Interviewer: The target is a MazF family transcriptional regulator from Gammaproteobacteria, and the binder is a nanobody.

The target sequence is: MGALTTGQVVVLPFPFSDLTQNKSRPALLLANAERGDWVACQITSRAYTDIRAIEINNDNFIDGSLHCVSYARVGKLFTAHESLFSGIVGKLGEEKLNEIKSAVISLLQNTNDTSL

The starting nanobody is: QVQLQESGGGLVQPGGSLRLSCAASGSVGDIFAMGWYRQAPGKQREPVAISAIGFDPEYAEPVKGRFTISRDNAQNKVYLQMNSLKPEDTAVYYCWLLEARGATESWGQGTQVTVSS

Modelled complex:
């Protein structure tokens, strides 16, 4: 795996196929957590009832892409070690990345959607 | 080194229920995922249900709506509630674990589930 940076979309191995027949799931890298750990959030093609999901489309990537319109689930944060990542599928531009990071920060500061 | 111990298998009639349990012990590091695979006679091992950190549970199509996976992360246990069992669910069920560091897989020895009238 090449050097990782915030804003990259990585894939994790998964036993079940996704909509594209790949046994992997995407996640967005949000922060370097030292020693090969990264804070990430789930990316899904289905937002369902998640009112905090932020849409990602092909125009939001500066490199690579996802197959379809996808959503960053800012309430589904987790830490993953880089050794789990089976690949990098793209990188978001600064504008979309900052939008997502701001939503994560807002979630952590309070439960209400109004600006501080 | 991680040891996985399954329990709860057995013989049950069609339409019945079983609850499988699996406990992880030993030098258990950070766990990314736990789940269940099964292998019927003469077939390849296949995933049944997976619970991964940061993701909703996922199920094989033949078991959706009938099986429910759950985890006790504090005790490194995973469970599979199997309802409305069918003869085609007959298999050895294996507990599976994927470590977050090094992507190391571990497997249990399996527990037999037999659905027969």
């Amino acid at each position: 795996m090449g050097a990782l940076t915030t804003g990259q979309v990585v894939v994790l191995p998964f036993p079940f196929s996704d909509l594209t027949q790949n046994k992997s799931r995407p996640a967005l890298l949000l922060a370097n957590a030292e020693r090969g750990d990264w804070v990430a959030c789930q990316i899904t093609s289905r937002a369902y009832t998640d009112i905090r999901a932020i849409e990602i489309n092909n125009d939001n990537f500066i490199d690579g892409s996802l197959h379809c319109v996808s959503y960053a689930r800012v309430g589904k944060l987790f830490t993953a070690h880089e050794s789990l990542f089976s690949g990098i599928v793209g990188k978001l531009g600064e504008e979309k990345l900052n939008e997502i990071k701001s939503a994560v920060i807002s979630l952590l500061q309070n439960t209400n959607d109004t600006s501080l | 080194q991680v040891q996985l111990q399954e329990s709860g298998g057995g013989l049950v009639q069609p339409g019945g229920s079983l609850r499988l349990s699996c406990a992880a012990s030993g030098s258990v590091g950070d766990i990314f995922a736990m789940g269940w695979y099964r292998q019927a006679p003469g077939k390849q091992r296949e995933p049944v249900a997976i619970s991964a950190i940061g993701f909703d549970p996922e199920y094989a199509e033949p078991v959706k709506g009938r099986f429910t996976i759950s985890r006790d992360n504090a005790q490194n246990k995973v469970y599979l509630q199997m309802n409305s069992l069918k003869p085609e669910d007959t298999a050895v069920y294996y507990c599976w674990l994927l470590e977050a560091r090094g992507a190391t897989e571990s497997w249990g020895q399996g527990t037999q589930v037999t659905v027969s009238s």

Where does the nanobody sit?

Designer: On a hydrophobic patch formed by target residues Leu12 through Phe16, Phe78 and Leu84, with the target's charged Arg25, Asp37, Arg73 and Lys76 nearby. Numbering runs sequentially along each chain, without an antibody scheme. All structures and binding outcomes here are computed, with no measurements behind them.

Interviewer: Binder Ile53, in CDR2, only grazes target Phe78. Can I order I53T without worrying about losing binding?

Designer: No, predicted binding drops, so the starting sequence remains our working design. Threonine grazes the same ring, and the contacts don't explain the loss.

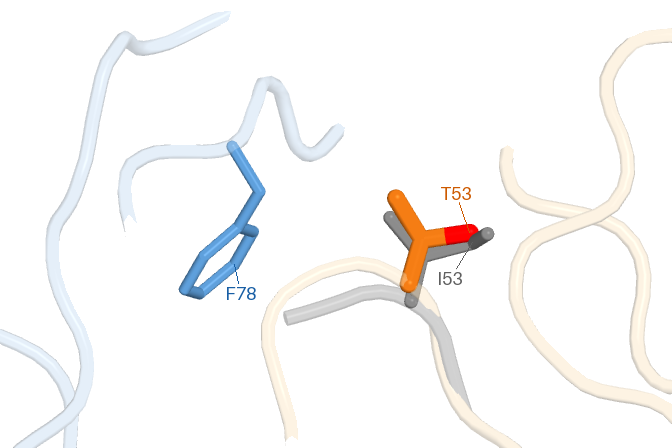
I53T beside target Phe78, with the old side chain gray, the new one orange and target residues blue. These views use one predicted model apiece and draw its polar contacts as dashes; some don't hold up in repeat predictions, and the text doesn't count them.

Interviewer: Binder Ile50 rests against target Pro15 and Phe16. Does the I50V variant outperform the working design?

Designer: Yes, it is predicted to, and I50V carries forward. Valine keeps both contacts and adds target Phe14, while binder Leu98 reaches target Pro13. Removing a methyl group may let this target loop settle closer.

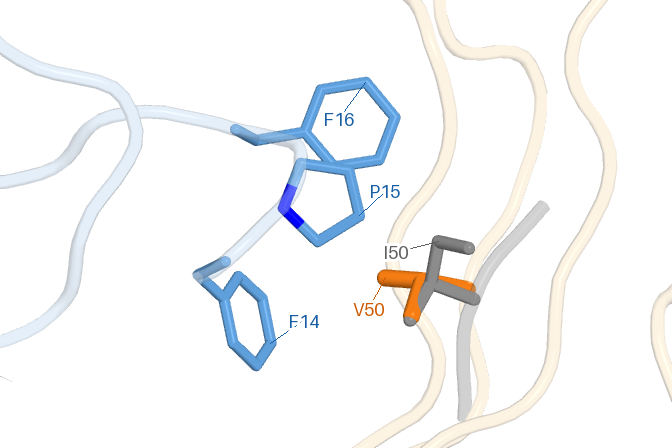
I50V with target Phe14, Pro15 and Phe16.

Interviewer: Binder Gly54 and Gly102 make backbone hydrogen bonds to target Gln42 and Ser83, respectively. Would G54P with G102Q compromise the hold?

Designer: Yes, the modelled hold weakens. Binder Gln102 keeps its bond, but Pro54 trades its own for packing against target Lys76 and Phe78, and binder Leu98 leaves target Leu84. Proline restricts the backbone and has no amide hydrogen, which may matter, though either mutation could be responsible.

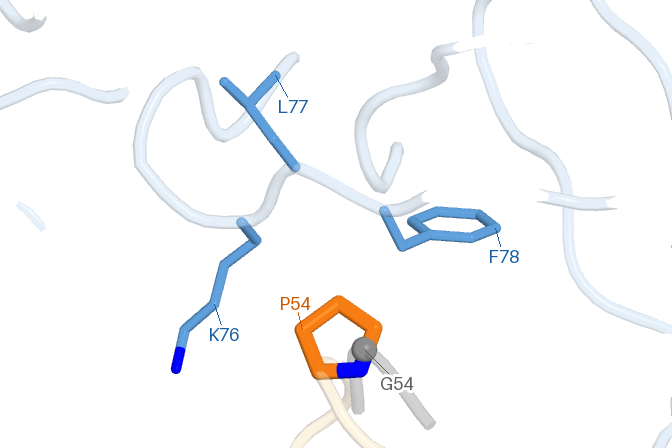
G54P with target Lys76, Leu77 and Phe78.

Interviewer: Binder Tyr59 just brushes target Phe16. What does Y59K do to affinity?

Designer: It sharply reduces predicted affinity, and no reliable bound pose emerges. So faint a contact hardly explains that; perhaps the tyrosine supports the nanobody's own structure.

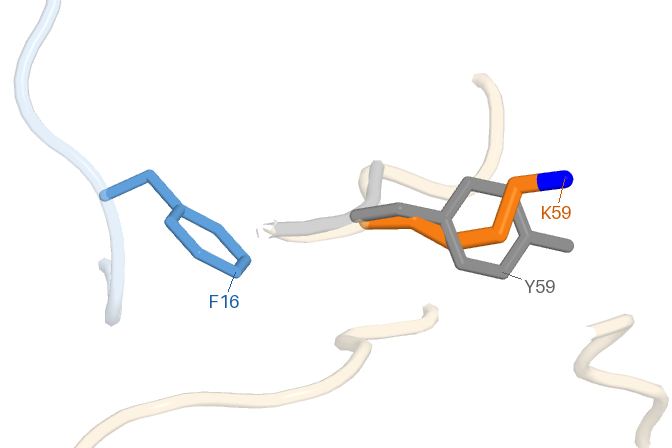
Y59K overlaid on the earlier design's pose, with target Phe16.

Interviewer: Binder Asp56 forms salt bridges with target Arg73 and Lys76. Does D56E reduce affinity?

Designer: No, computed affinity seems steady. Glutamate keeps both bridges and also lies against target Lys76, suggesting that charge matters more than length here. The working design retains Asp56.

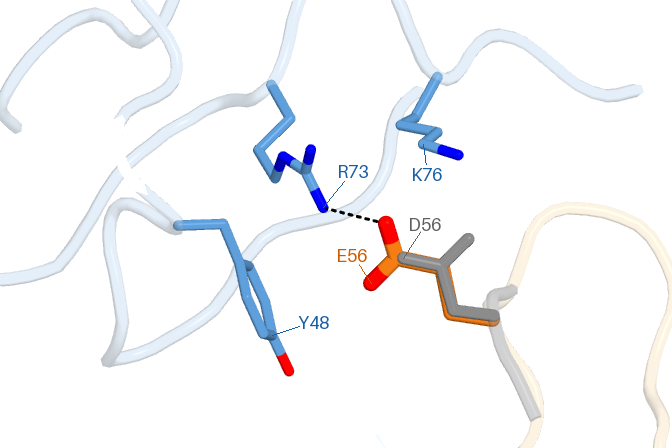
D56E with target Tyr48, Arg73 and Lys76.

Interviewer: Binder Phe32, in CDR1, contacts target Leu12 and Leu84. Should F32V go into an affinity-maturation round?

Designer: No, it is predicted to undermine binding badly. Valine reaches only target Leu84. Binder Val50 and Glu58 lose target Phe14, and binder Leu98 shifts from target Pro13 to Phe14. The large ring probably fills a space that keeps the surrounding packing in register.

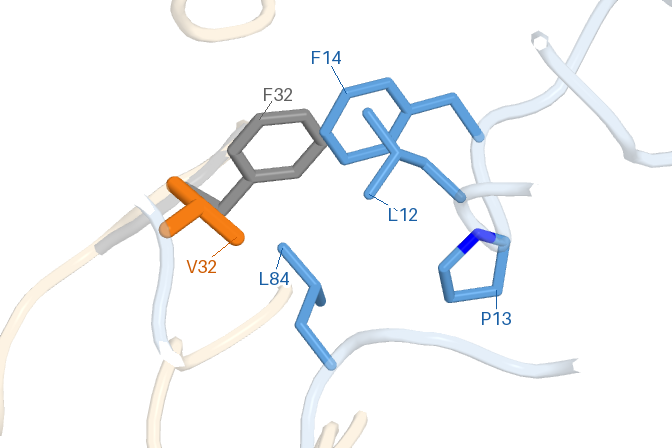
F32V with target Leu12, Pro13, Phe14 and Leu84.

Interviewer: In CDR3, binder Ala100 skims target His81, Ser83 and Leu84, while binder Thr104 has no lasting target contact. Can I safely order A100G with T104R?

Designer: Yes, binding is expected to improve, and both join the working design. Glycine skims the same residues and arginine finds no steady partner, so the contacts reveal neither the reason nor which mutation helps.

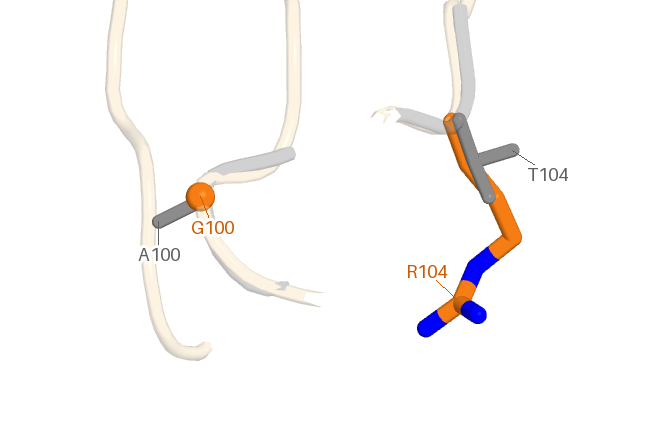
A100G and T104R, with no target residue close enough to draw.

Interviewer: G54H with D56Q changes the binder residues that hydrogen-bond to target Gln42 and pair with target Arg73 and Lys76. Does this variant outperform the working design?

Designer: No, it underperforms in the predictions. Binder His54 keeps the backbone bond and leans on target Phe78, but binder Gln56 makes no stable contact. Losing the salt bridges is a plausible cause, although the histidine may contribute.

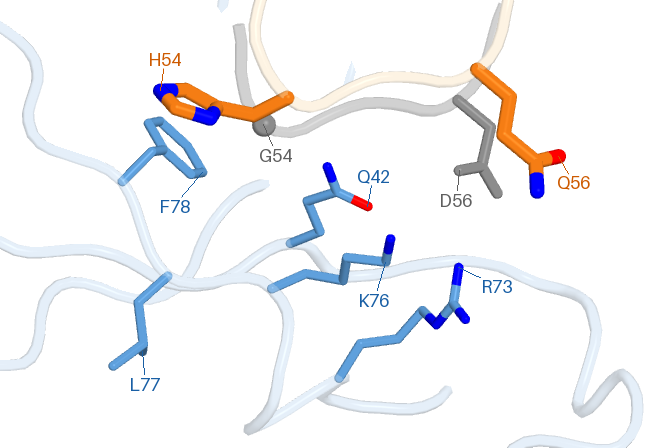
G54H and D56Q with target Gln42, Arg73, Lys76, Leu77 and Phe78.

Interviewer: Binder Glu58 lies against target Phe14 and Phe16 and forms a salt bridge with target Arg25. Would E58L, together with G54D at the glycine bonded to target Gln42, compromise the hold?

Designer: Yes, severely, according to the prediction, which cannot place the variant with confidence. Leucine cannot form that bridge, and aspartate adds charge near a hydrophobic surface, but their effects can't be separated here.

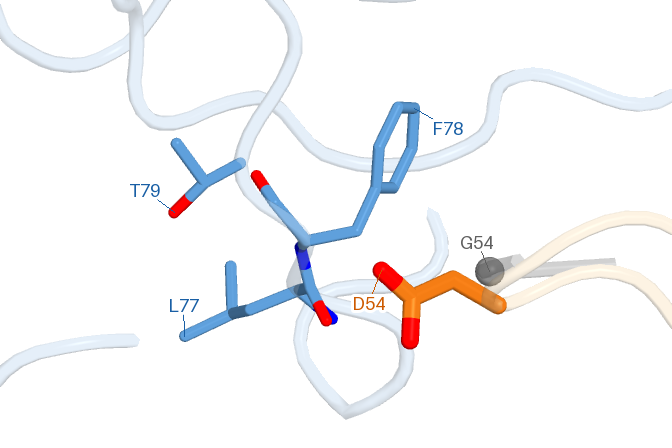
G54D overlaid on the earlier design's pose, with target Leu77, Phe78 and Thr79.

Interviewer: Binder Val50 meets target Phe14, Pro15 and Phe16, and binder Ile53 grazes target Phe78. What does V50I with I53S do to affinity?

Designer: It greatly reduces computed affinity. Binder Ile50 loses target Phe14, and binder Ser53 has no steady contact. Binder Phe32, Asp56 and Trp96 lose target Leu12, Arg73 and Pro15, respectively, though binder Arg101 gains a hydrogen bond to the backbone of target Arg35. Undoing I50V probably accounts for part of the loss.

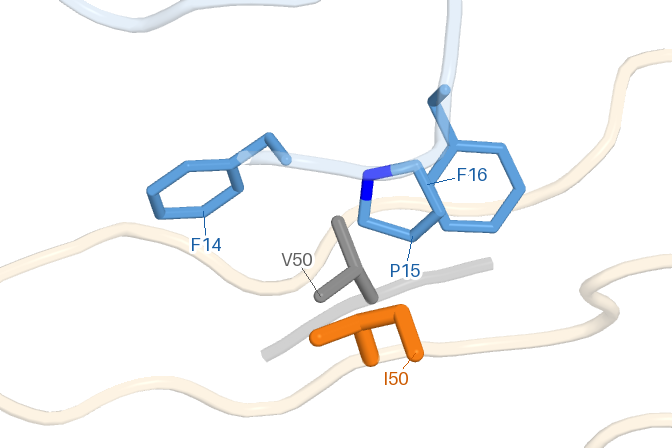
V50I with target Phe14, Pro15 and Phe16.

Interviewer: Binder Gly100 lightly touches target His81, Ser83 and Leu84. Does G100P reduce affinity?

Designer: Yes, predicted affinity decreases. Proline keeps those light contacts, but binder Tyr37 loses target Pro15 and binder Phe55 loses target Leu12. A stiffer CDR3 may shift how the whole nanobody sits.

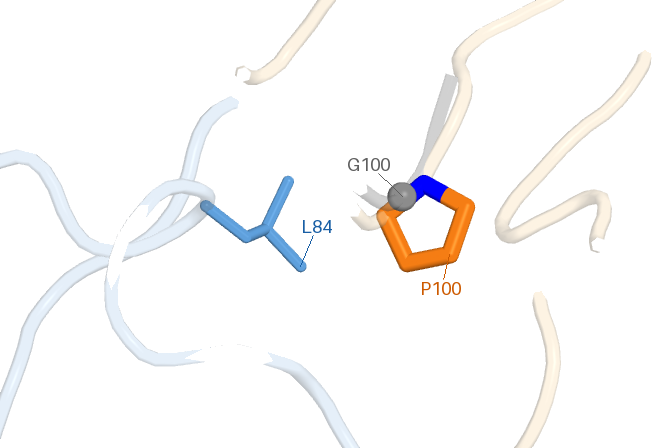
G100P with target Leu84.

Interviewer: Binder Phe55 nestles among target Leu12, Phe14, Arg25, Gln42 and Phe78, and binder Ala103 touches target Leu84. Should F55S with A103W go into maturation?

Designer: No, modelled binding is far weaker. Serine only brushes target Phe14, Gln42 and Lys76. Tryptophan covers target Pro13, Leu84 and Ser86, and binder Phe32 and Ile53 settle against target Phe78. Those gains may not repay the loss of a well-enclosed ring, though the tryptophan could itself be harmful.

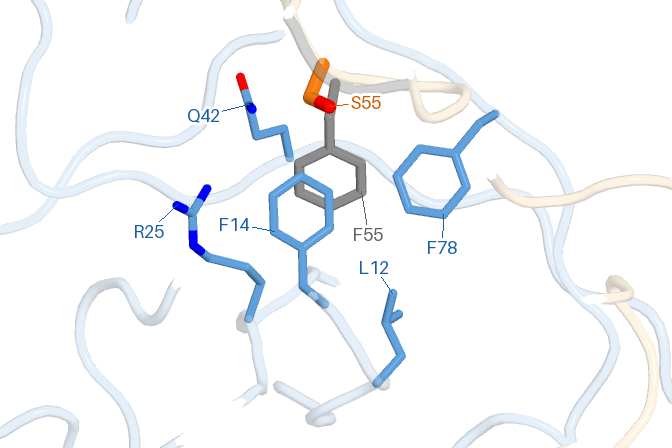
F55S with target Leu12, Phe14, Arg25, Gln42 and Phe78.

Interviewer: Binder Glu99 scarcely reaches target Leu84. Can I order E99P without risking binding?

Designer: No, expect a steep drop, with no dependable pose predicted. The old contact explains little, but proline may distort the backbone that positions CDR3.

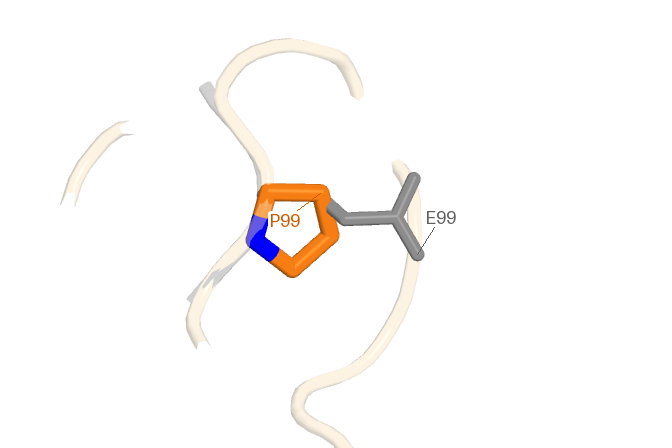
E99P overlaid on the earlier design's pose, with no target residue close enough to draw.

Interviewer: Binder Val50 sits on target Phe14, Pro15 and Phe16, and the backbone of binder Gly102 bonds to target Ser83. Does V50L with G102L outperform the working design?

Designer: No, it is predicted to fall far short, and its placement is uncertain. Leucine at 50 may crowd the target loop, but the second mutation prevents a firm attribution.

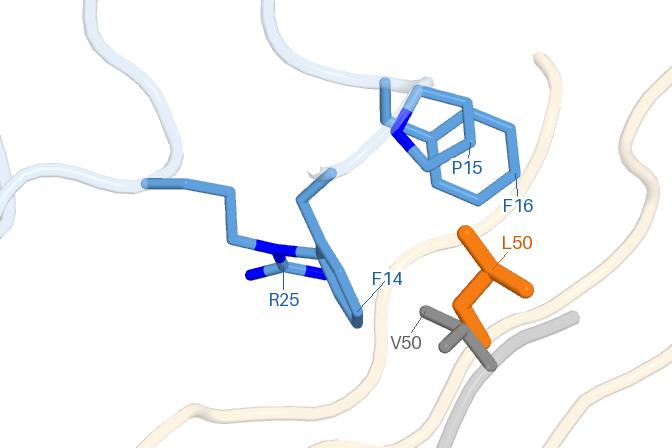
V50L with target Phe14, Pro15, Phe16 and Arg25.

Interviewer: Would V50Y alone, facing those same target loop residues, compromise the hold?

Designer: Yes, the expected hold is much weaker, with no convincing pose. An aromatic ring might seem a natural partner for phenylalanines, but there appears to be little room, consistent with valine beating isoleucine.

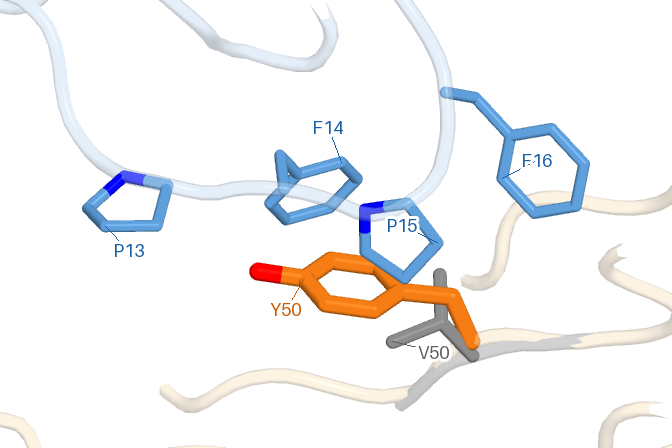
V50Y overlaid on the earlier design's pose, with target Pro13, Phe14, Pro15 and Phe16.

Interviewer: Back to binder Glu58, which touches target Phe14 and Phe16 and pairs with target Arg25. What does E58V do to affinity?

Designer: It cuts predicted affinity drastically, leaving no trustworthy pose. Glutamate offers both a carbon stem for the rings and a charged tip for the arginine, and short, neutral valine probably cannot fill both roles.

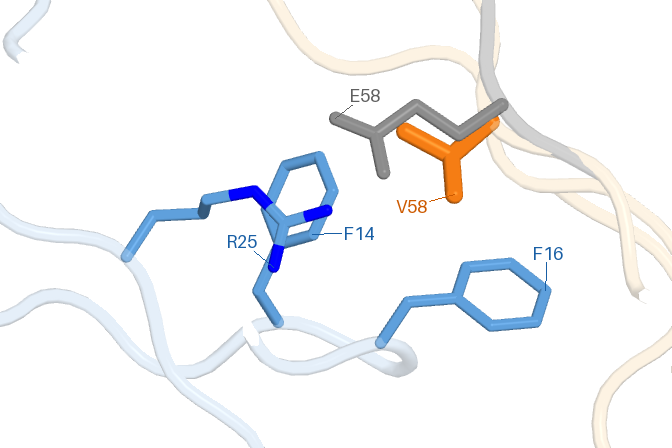
E58V overlaid on the earlier design's pose, with target Phe14, Phe16 and Arg25.

Interviewer: Does E58F, replacing that glutamate beside the same rings and arginine, reduce affinity?

Designer: Yes, computed affinity falls heavily, again without a settled pose. Neither a small nor a large hydrophobic side chain substitutes, which points to the salt bridge.

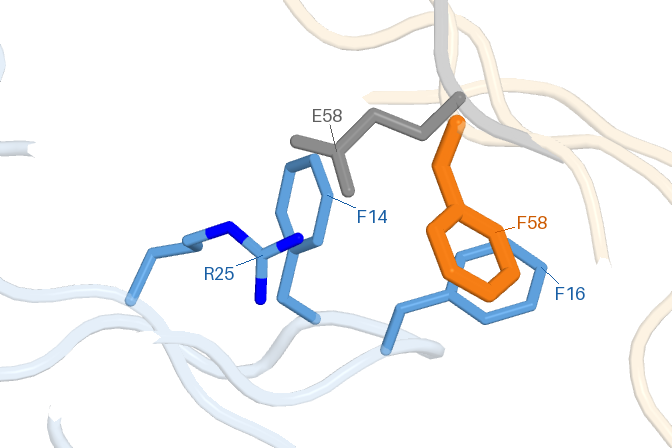
E58F overlaid on the earlier design's pose, with target Phe14, Phe16 and Arg25.

Interviewer: Binder Phe32 rests on target Leu12 and Leu84. Should F32Y go into maturation?

Designer: Yes, it boosts predicted binding and enters the working design. Tyrosine keeps both contacts, touches target Pro13 and hydrogen-bonds to its backbone, although binder Leu98 loses target Leu84. The likely benefit is keeping the ring that valine lacks while adding a hydroxyl for a backbone carbonyl.

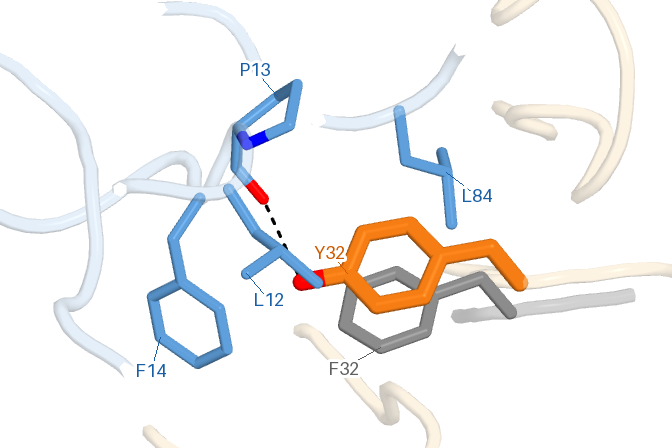
F32Y with target Leu12, Pro13, Phe14 and Leu84.

Interviewer: Binder Ala33 makes no steady target contact. Can I order A33G without losing binding?

Designer: No, predicted binding drops sharply. Glycine makes no steady contact either, so the interface offers no explanation. The methyl group may help hold the neighboring binder Tyr32 in place.

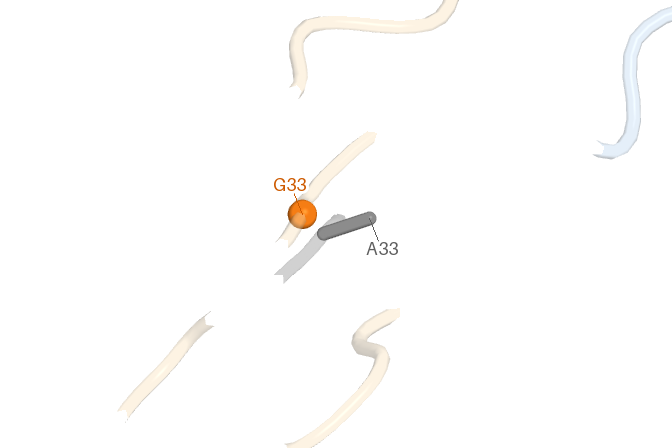
A33G, with no target residue close enough to draw.

Interviewer: Which design comes out best overall?

Designer: The one carrying F32Y, I50V, A100G and T104R, which is predicted to bind far better than the start, with a confidently modelled interface.

Its sequence is: QVQLQESGGGLVQPGGSLRLSCAASGSVGDIYAMGWYRQAPGKQREPVAVSAIGFDPEYAEPVKGRFTISRDNAQNKVYLQMNSLKPEDTAVYYCWLLEGRGARESWGQGTQVTVSS

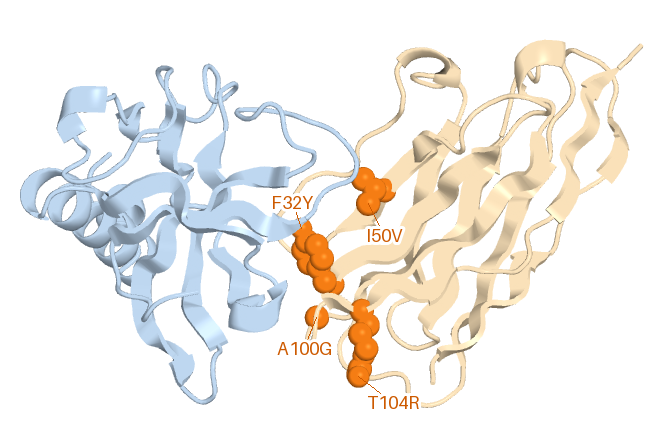
The final complex, with the target pale blue, the binder pale orange and side chains that differ from the start as orange spheres.

Interviewer: What does this target want from a binder?

Designer: The predictions favor closely fitted hydrophobic packing flanked by salt bridges. On the binder, that means a compact valine at 50 against the target's Phe14 to Phe16 loop, supported by binder Tyr37, Pro47 and Trp96. It also means a tyrosine at 32 that both packs and hydrogen-bonds, and probably the enclosed phenylalanine at 55.

They favor binder Glu58 opposite target Arg25, and either acidic residue at binder position 56 near target Lys76. The best design also keeps binder Arg101 paired with target Asp37, and backbone hydrogen bonds from binder Gly54 and Gly102. Binder Gly100 and Arg104 are favored as a pair.

The predictions argue against extra bulk at binder position 50, shrinking the ring at 32, hydrophobic replacements at 58, and proline at 99 or 100. They also favor leaving binder Ala33, Ile53 and Tyr59 alone, since even a residue that hardly meets the target can be costly to change.